# Mutations in a nanobody designed against a DUF2577 domain-containing protein

The target was a DUF2577 domain-containing protein from Betaproteobacteria.

Target sequence: MESFKLSGQEGLIGTTIQIVIDKEAWLTRNKFEISSDFVGFIPKDALGARGKADEDKYPARGVPVDFDYGIVQSKCDIATRSSGVMRPRDNSGMSKFLKYSNAKIGDVVCITKTGERSFKIALVRR

Starting nanobody, numbered sequentially along the chain: QVQLQESGGGTVQPGGSLKLSCSAAPETTIRFLIMGWFRQAPGQEREFVAGIVLVVDFRYYADSVKGRFTISRDNAMNAVYLQMNSVKAEDTAVYYCAAARRGTLLANEKSYDYWGQGTQVTVSS

This is the structural model for those sequences.
């Protein structure tokens, strides 16, 4: 079993996952995605269905978590595909973050777990 | 070659205080994601003490030092500090500074690519 699944959410506090921006579509749409490899990083009850087709595996909405992008804060669940690919459901915060930081290909979105249901997001330049 | 340098080690009485410093020398353009302090007492495995995720200023502590030690950083430099208060005999150890550009697990020594030589802290009457 992966450490994310076994540790419980408190045991993951301080952990940072890194998401390389390697798709132009993410920059033109001002969004990023979180790989299914990190599903255990997120509280299980926060995983909601991305769309109708994903409701076989996830409830229509999960229980919200807190995202601190610095310039903006957002509270939302995680929009999850049946594949496990995830995205914060609130597009507004994520879009402001990527625009304000002037994100570019090769930059790294760092997501740090600061509490059981809270995350802080920052960009690190390549 | 980036090299971490610790300073501030020495002898301190129980209940006393000591401040450790760590910086990259020579200073470089490398931007670390995480920096941390580990310690190793004779006959013991090296253990995590405190760490910081620099980009978000998130600080995390081992239970054995929580409330007594404070990690801090210099925003202008790749430098971190460990303020040790209310020290105990069991804090006696060689303290190591560590850093990584891409480390994920703050408390896992395998996440760190750069290490200092260590500085001795001795808590004695």
């Amino acid at each position: 079993m992966e450490s994310f699944k076994l540790s419980g959410q408190e045991g993951l506090i301080g952990t940072t996952i890194q998401i390389v921006i390697d798709k132009e579509a993410w920059l033109t749409r001002n969004k990023f995605e979180i790989s299914s490899d990190f599903v255990g990083f997120i509280p299980k009850d926060a995983l909601g269905a991305r769309g109708k087709a994903d409701e076989d595996k996830y409830p229509a909405r999960g229980v919200p978590v807190d995202f601190d992008y610095g310039i903006v804060q957002s509270k939302c669940d995680i929009a999850t595909r049946s594949s496990g690919v995830m995205r914060p459901r609130d597009n507004s915060g994520m879009s402001k973050f990527l625009k304000y930081s002037n994100a570019k290909i090769g930059d790294v979105v760092c997501i740090t777990k600061t509490g059981e249901r809270s995350f802080k997001i920052a960009l690190v330049r390549r | 070659q980036v090299q971490l340098q610790e300073s501030g080690g020495g002898t301190v009485q129980p209940g006393g205080s000591l401040k450790l410093s760590c910086s990259a020398a020579p200073e470089t353009t490398i931007r670390f994601l995480i920096m941390g302090w580990f310690r190793q007492a004779p006959g013991q495995e090296r253990e995590f003490v405190a760490g910081i995720v620099l980009v978000v200023d998130f600080r995390y502590y081992a239970d054995s030092v929580k409330g007594r030690f404070t990690i801090s950083r210099d925003n202008a430099m790749n430098a971190v500090y460990l303020q040790m208060n209310s020290v105990k005999a069991e804090d006696t150890a060689v303290y190591y500074c560590a850093a990584a550009r891409r480390g994920t697990l703050l408390a896992n020594e395998k996440s760190y690519d750069y290490w200092g030589q260590g500085t001795q802290v001795t808590v004695s009457s």

All structures and binding effects were computed rather than measured, so experiments might show otherwise.

## Valine 55 to phenylalanine

The starting design had no reliable pose, so the contacts of its CDR2 residue Val55 were unknown. With phenylalanine there, predicted affinity fell. The mutant also lacked a dependable pose, leaving the loss unexplained, and valine was kept.

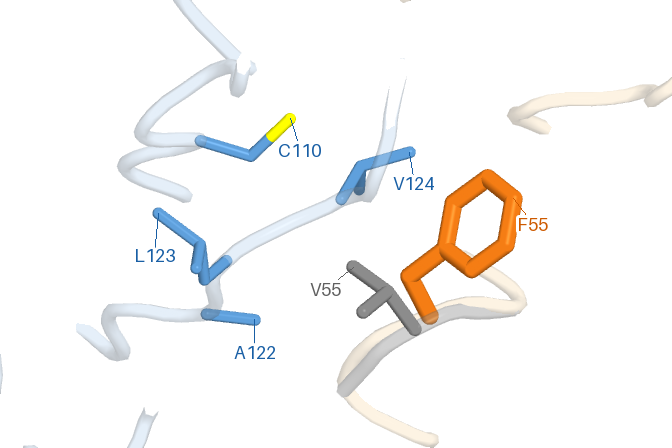
Valine 55 to phenylalanine, with the old side chain gray, the new one orange, and target Cys110, Ala122, Leu123 and Val124 blue. Throughout, dashed lines are the polar contacts of just the one model drawn; the text counts only contacts that most of the models share.

## Threonine 104 to valine

In CDR3, Thr104, whose contacts were equally uncertain, became valine, exchanging a hydroxyl for a methyl group. Computed binding was essentially unchanged. The pose remained unresolved, and the mutation was not retained.

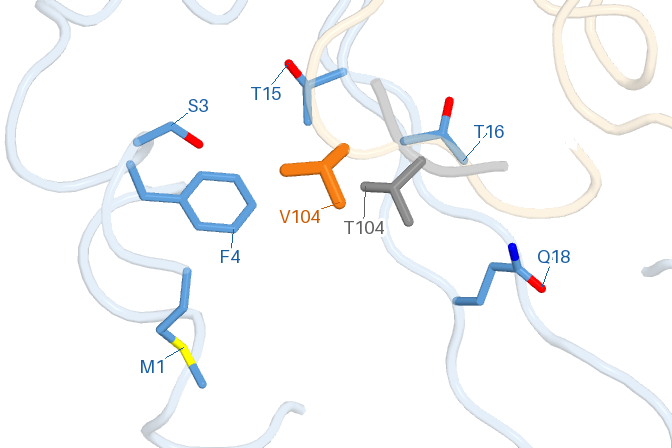
Threonine 104 to valine, with target Phe4, Thr15, Thr16 and Gln18.

## Leucine 33 to asparagine and valine 53 to asparagine

Leu33 in CDR1 and Val53 in CDR2, neither with assignable contacts, both became asparagine. This mutant was predicted to bind more weakly. No trustworthy pose emerged to explain why, and the starting nanobody remained the best design so far.

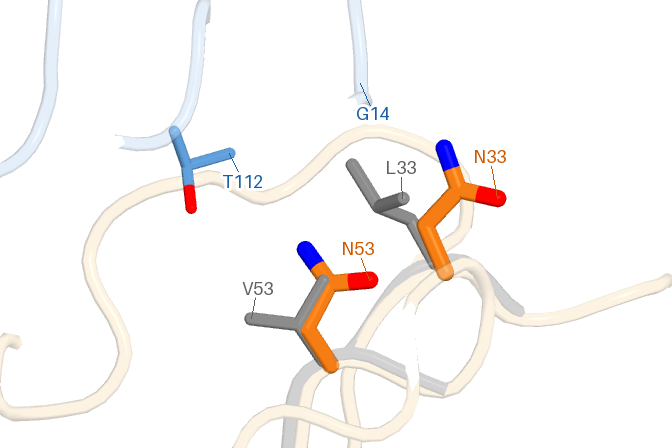
Leucine 33 and valine 53 to asparagine, with the old binder overlaid on the new pose beside target Gly14 and Thr112.

## Phenylalanine 58 to tyrosine

Tyrosine added a hydroxyl to the ring of CDR2 residue Phe58, whose partners were also unknown. Computed binding went down, and phenylalanine stayed. The structure was again too uncertain to suggest a cause.

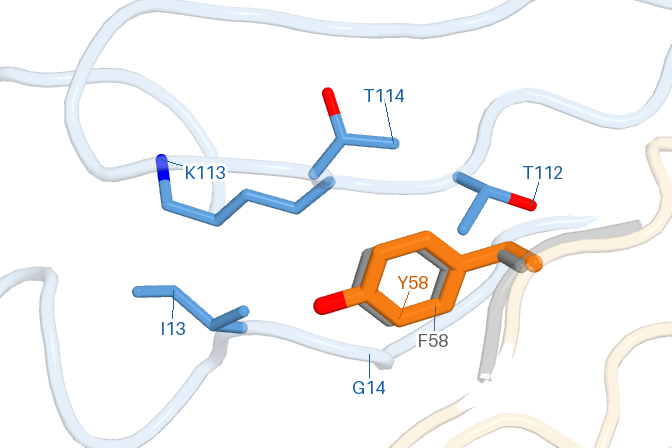
Phenylalanine 58 to tyrosine, with target Ile13, Thr112 and Thr114.

## Arginine 102 to histidine and threonine 104 to glutamine

Arg102 and Thr104 in CDR3, both without known partners, became histidine and glutamine. Predicted affinity rose, and the pair was carried forward. A defined pose appeared, with the backbone of binder His102 hydrogen-bonded to target Gln18. Binder Gln104 lay against target Phe4 and Thr16 and formed a backbone-to-backbone hydrogen bond with the latter. Pairing with this target strand may have anchored the loop, though neither mutation could be credited alone.

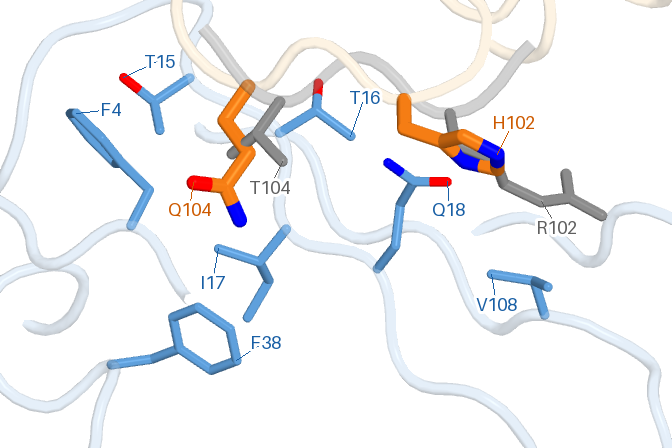
Arginine 102 to histidine and threonine 104 to glutamine, with target Phe4, Thr16 and Gln18.

## Leucine 33 to methionine

Binder Leu33, now resting against target Thr16 and Gln18, was changed to methionine. The modelled interface deteriorated, so leucine was kept. The mutant could no longer be placed reliably, perhaps because a flexible side chain supported the pose less well than branched leucine.

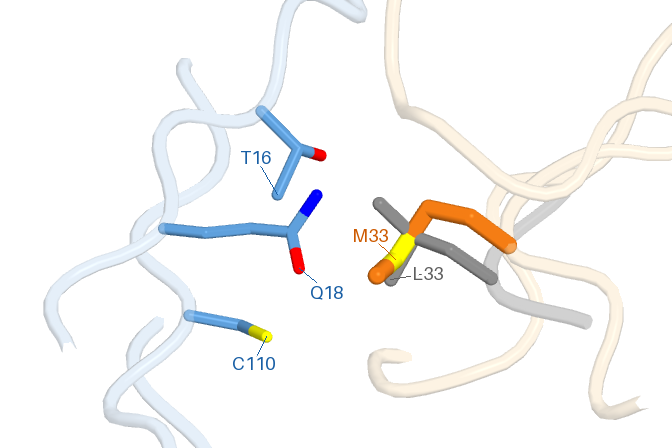
Leucine 33 to methionine, with target Thr16, Gln18 and Cys110.

## Leucine 105 to asparagine

Asparagine replaced CDR3 residue Leu105, which had contacted target Thr15. The mutant was predicted to bind more tightly and became the best design so far. Asn105 only grazed target Gly11 and Thr15. A small amide may have suited the nearby hydroxyl and backbone groups, but such sparse contacts did not explain the gain.

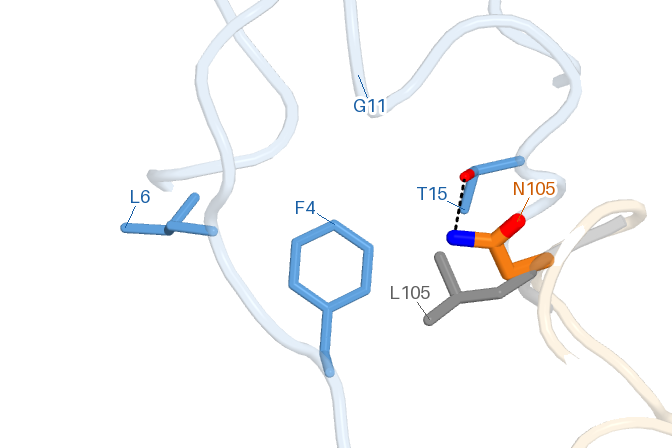
Leucine 105 to asparagine, with target Gly11 and Thr15.

## Leucine 33 to phenylalanine

Binder Leu33, still against target Thr16, was enlarged to phenylalanine. The mutation was predicted to destabilize the complex and was dropped. The ring touched Thr16 and also reached target Cys110, so added contact was not enough. Together with the methionine result, this suggested that leucine's shape mattered beyond its hydrophobicity.

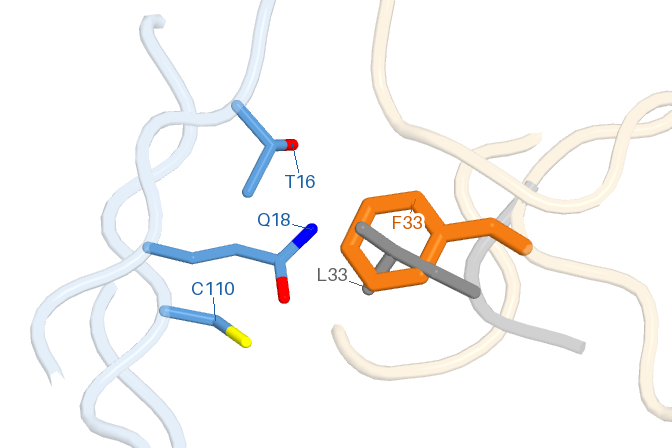
Leucine 33 to phenylalanine, with target Thr16, Gln18 and Cys110.

## Asparagine 105 to methionine and leucine 106 to tyrosine

Binder Asn105, which brushed target Gly11 and Thr15, became methionine, while Leu106, which lay on target Gly14, became tyrosine. Predicted affinity fell sharply, and both mutations were discarded. No dependable pose remained. The larger side chains may have crowded the target strand, although their effects could not be separated.

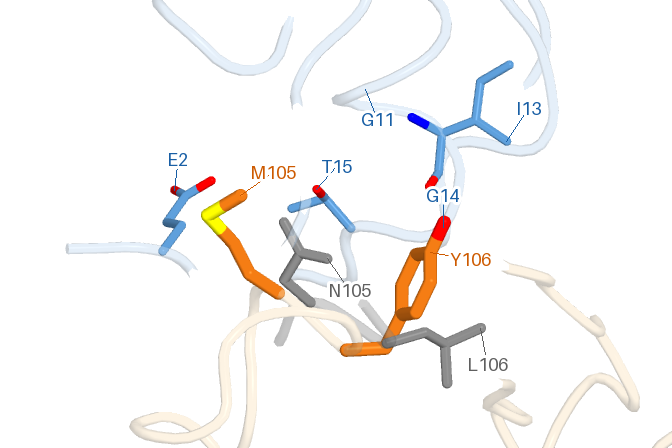
Asparagine 105 to methionine and leucine 106 to tyrosine, with target Gly11, Ile13, Gly14 and Thr15.

## Leucine 106 to phenylalanine

Binder Leu106, over target Gly14, was next changed alone to phenylalanine. Computed binding went down, and leucine stayed. The ring still met Gly14, and binder Arg31 gained a hydrogen bond to the backbone of target Arg125. However, the backbone bond with target Thr16 moved from binder Gln104 to Gly103, suggesting that the extra bulk had displaced the loop.

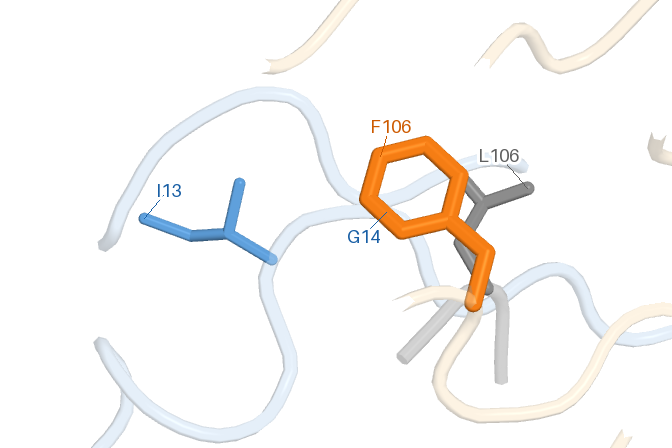
Leucine 106 to phenylalanine, with target Ile13 and Gly14.

## Glutamate 109 to arginine

Arginine reversed the charge of CDR3 residue Glu109, which had no consistent contact with the target. The modelled interface improved, and the mutation was adopted. Arg109 had no lasting partner either, but binder Arg31 now lay against target Val124, and binder Asn105 hydrogen-bonded to the backbone of target Ile13. Binder Leu106 traded its packing against target Gly14 for a backbone-to-backbone hydrogen bond. The benefit was probably indirect, through loop conformation or electrostatics.

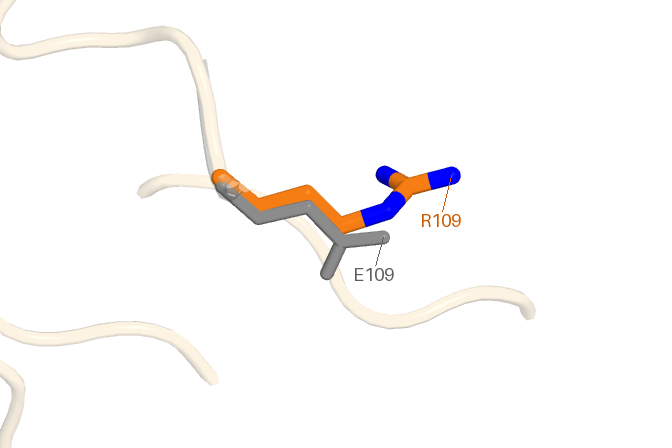
Glutamate 109 to arginine, with the old binder overlaid on the new pose and no target residue near enough to draw.

## Glutamine 104 to threonine and asparagine 105 to alanine

Binder Gln104 and Asn105 were shortened to threonine and alanine. Gln104 had touched target Leu6 and hydrogen-bonded to the backbones of Lys5 and Thr16. Asn105 had touched target Gln9 and hydrogen-bonded to Thr15 and the Ile13 backbone. Predicted affinity held about level, and the pair was not adopted.

In a shifted pose, Thr104 only skimmed target Gly14 and Thr15, while Ala105 met target Leu12 and bonded to Thr15 through its own backbone. Binder Arg31, Val55 and Leu106 lost interactions with target Val124, Ala122 and Gly14, respectively. CDR2 may have compensated, since Val53 reached target Gly14 and Thr112 and the Val56 backbone hydrogen-bonded to target Lys120.

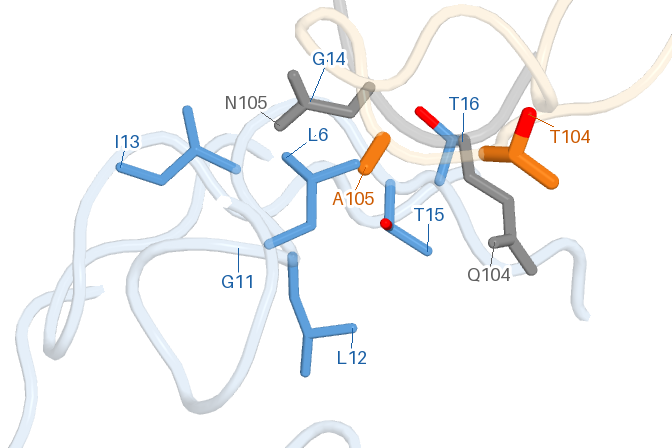
Glutamine 104 to threonine and asparagine 105 to alanine, with target Leu6, Leu12, Gly14 and Thr15.

## Arginine 31 to asparagine and tyrosine 60 to isoleucine

Arg31 in CDR1, which lay along target Val124 and hydrogen-bonded to the Arg125 backbone, became asparagine. Tyr60 in CDR2, which touched target Ile13, became isoleucine. The mutant was predicted to bind more weakly and was set aside. Neither new residue held a target contact, probably for lack of reach. Binder Asn105 also lost its hydrogen bonds, and the binder Gln104 backbone switched from target Thr16 to Thr15.

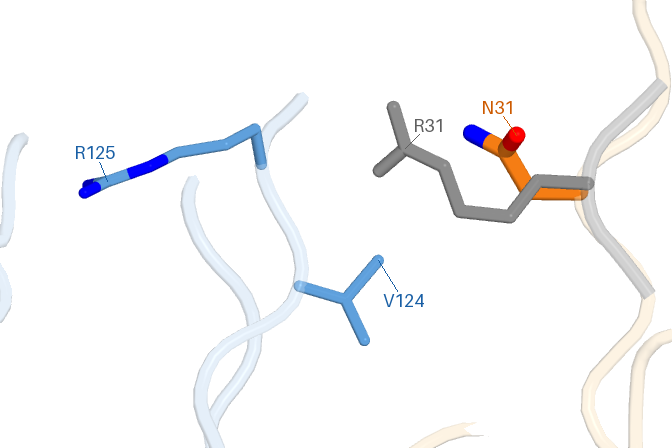
Arginine 31 to asparagine, with target Val124 and Arg125.

## Arginine 31 to methionine and valine 56 to isoleucine

Methionine replaced binder Arg31, the partner of target Val124 and Arg125, and isoleucine replaced binder Val56, which sat among target Thr112, Lys120, Ile121 and Ala122. Computed binding went down steeply, and neither mutation was kept. Met31 found no stable partner, and Ile56 retained only Thr112 and Lys120. Binder Asn105 and Leu106 lost their hydrogen bonds, although Leu106 again rested on target Gly14. Both the missing guanidinium group and a poorer fit at position 56 may have contributed.

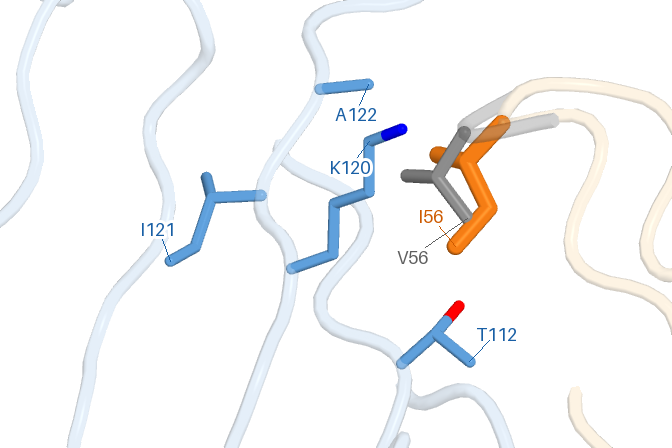
Valine 56 to isoleucine, with target Thr112, Lys120, Ile121 and Ala122.

## Leucine 106 to valine

Binder Leu106, bonded backbone to backbone with target Gly14, was shortened to valine. This mutation was predicted to stabilize the complex and was retained. Val106 kept the hydrogen bond while also resting against Gly14, and binder Asn105 settled against target Thr15. A smaller, strand-favoring residue probably let the loop lie closer, consistent with the losses in both mutants that had an aromatic ring here.

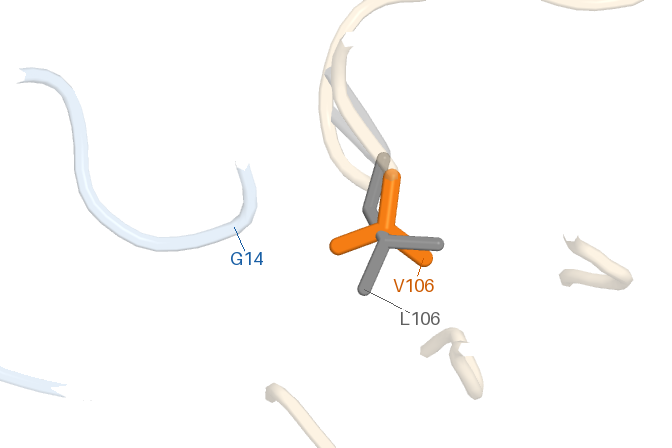
Leucine 106 to valine, with target Gly14.

## The final design and what the predictions favor

The valine 106 mutant, which also carried His102, Gln104, Asn105 and Arg109, was the best overall. It had a confidently modelled interface and was predicted to bind far more tightly than the starting nanobody.

Final sequence: QVQLQESGGGTVQPGGSLKLSCSAAPETTIRFLIMGWFRQAPGQEREFVAGIVLVVDFRYYADSVKGRFTISRDNAMNAVYLQMNSVKAEDTAVYYCAAARHGQNVANRKSYDYWGQGTQVTVSS

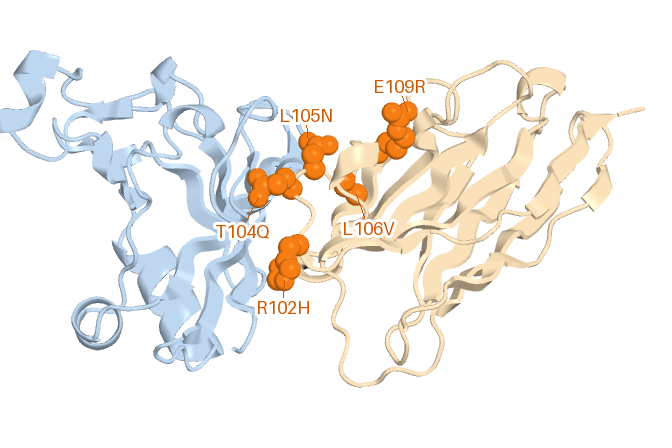
The final complex, with the target pale blue, the binder pale orange and the mutated side chains as orange spheres.

The predictions favored a CDR3 whose backbone paired with the target strand at Gly14 and Thr16. This worked best with glutamine at binder position 104 (introduced alongside His102), a small hydrogen-bonding amide at 105 and compact valine at 106. Arginine was preferred to glutamate at 109, despite making no direct contact.

Elsewhere, the favored interface was largely hydrophobic. Binder Leu33 met target Thr16, and the small Val55 and Val56 covered target Cys110, Thr112, Lys120 to Ala122, and Val124. The aromatic binder residues Phe58 and Tyr60 lay on target Ile13, while the long, polar Arg31 reached the backbone of target Arg125. The predictions disfavored bulky residues at 105 and 106, replacement of Leu33, phenylalanine at 55 and tyrosine at 58, as well as removing Arg31 together with Val56 or Tyr60.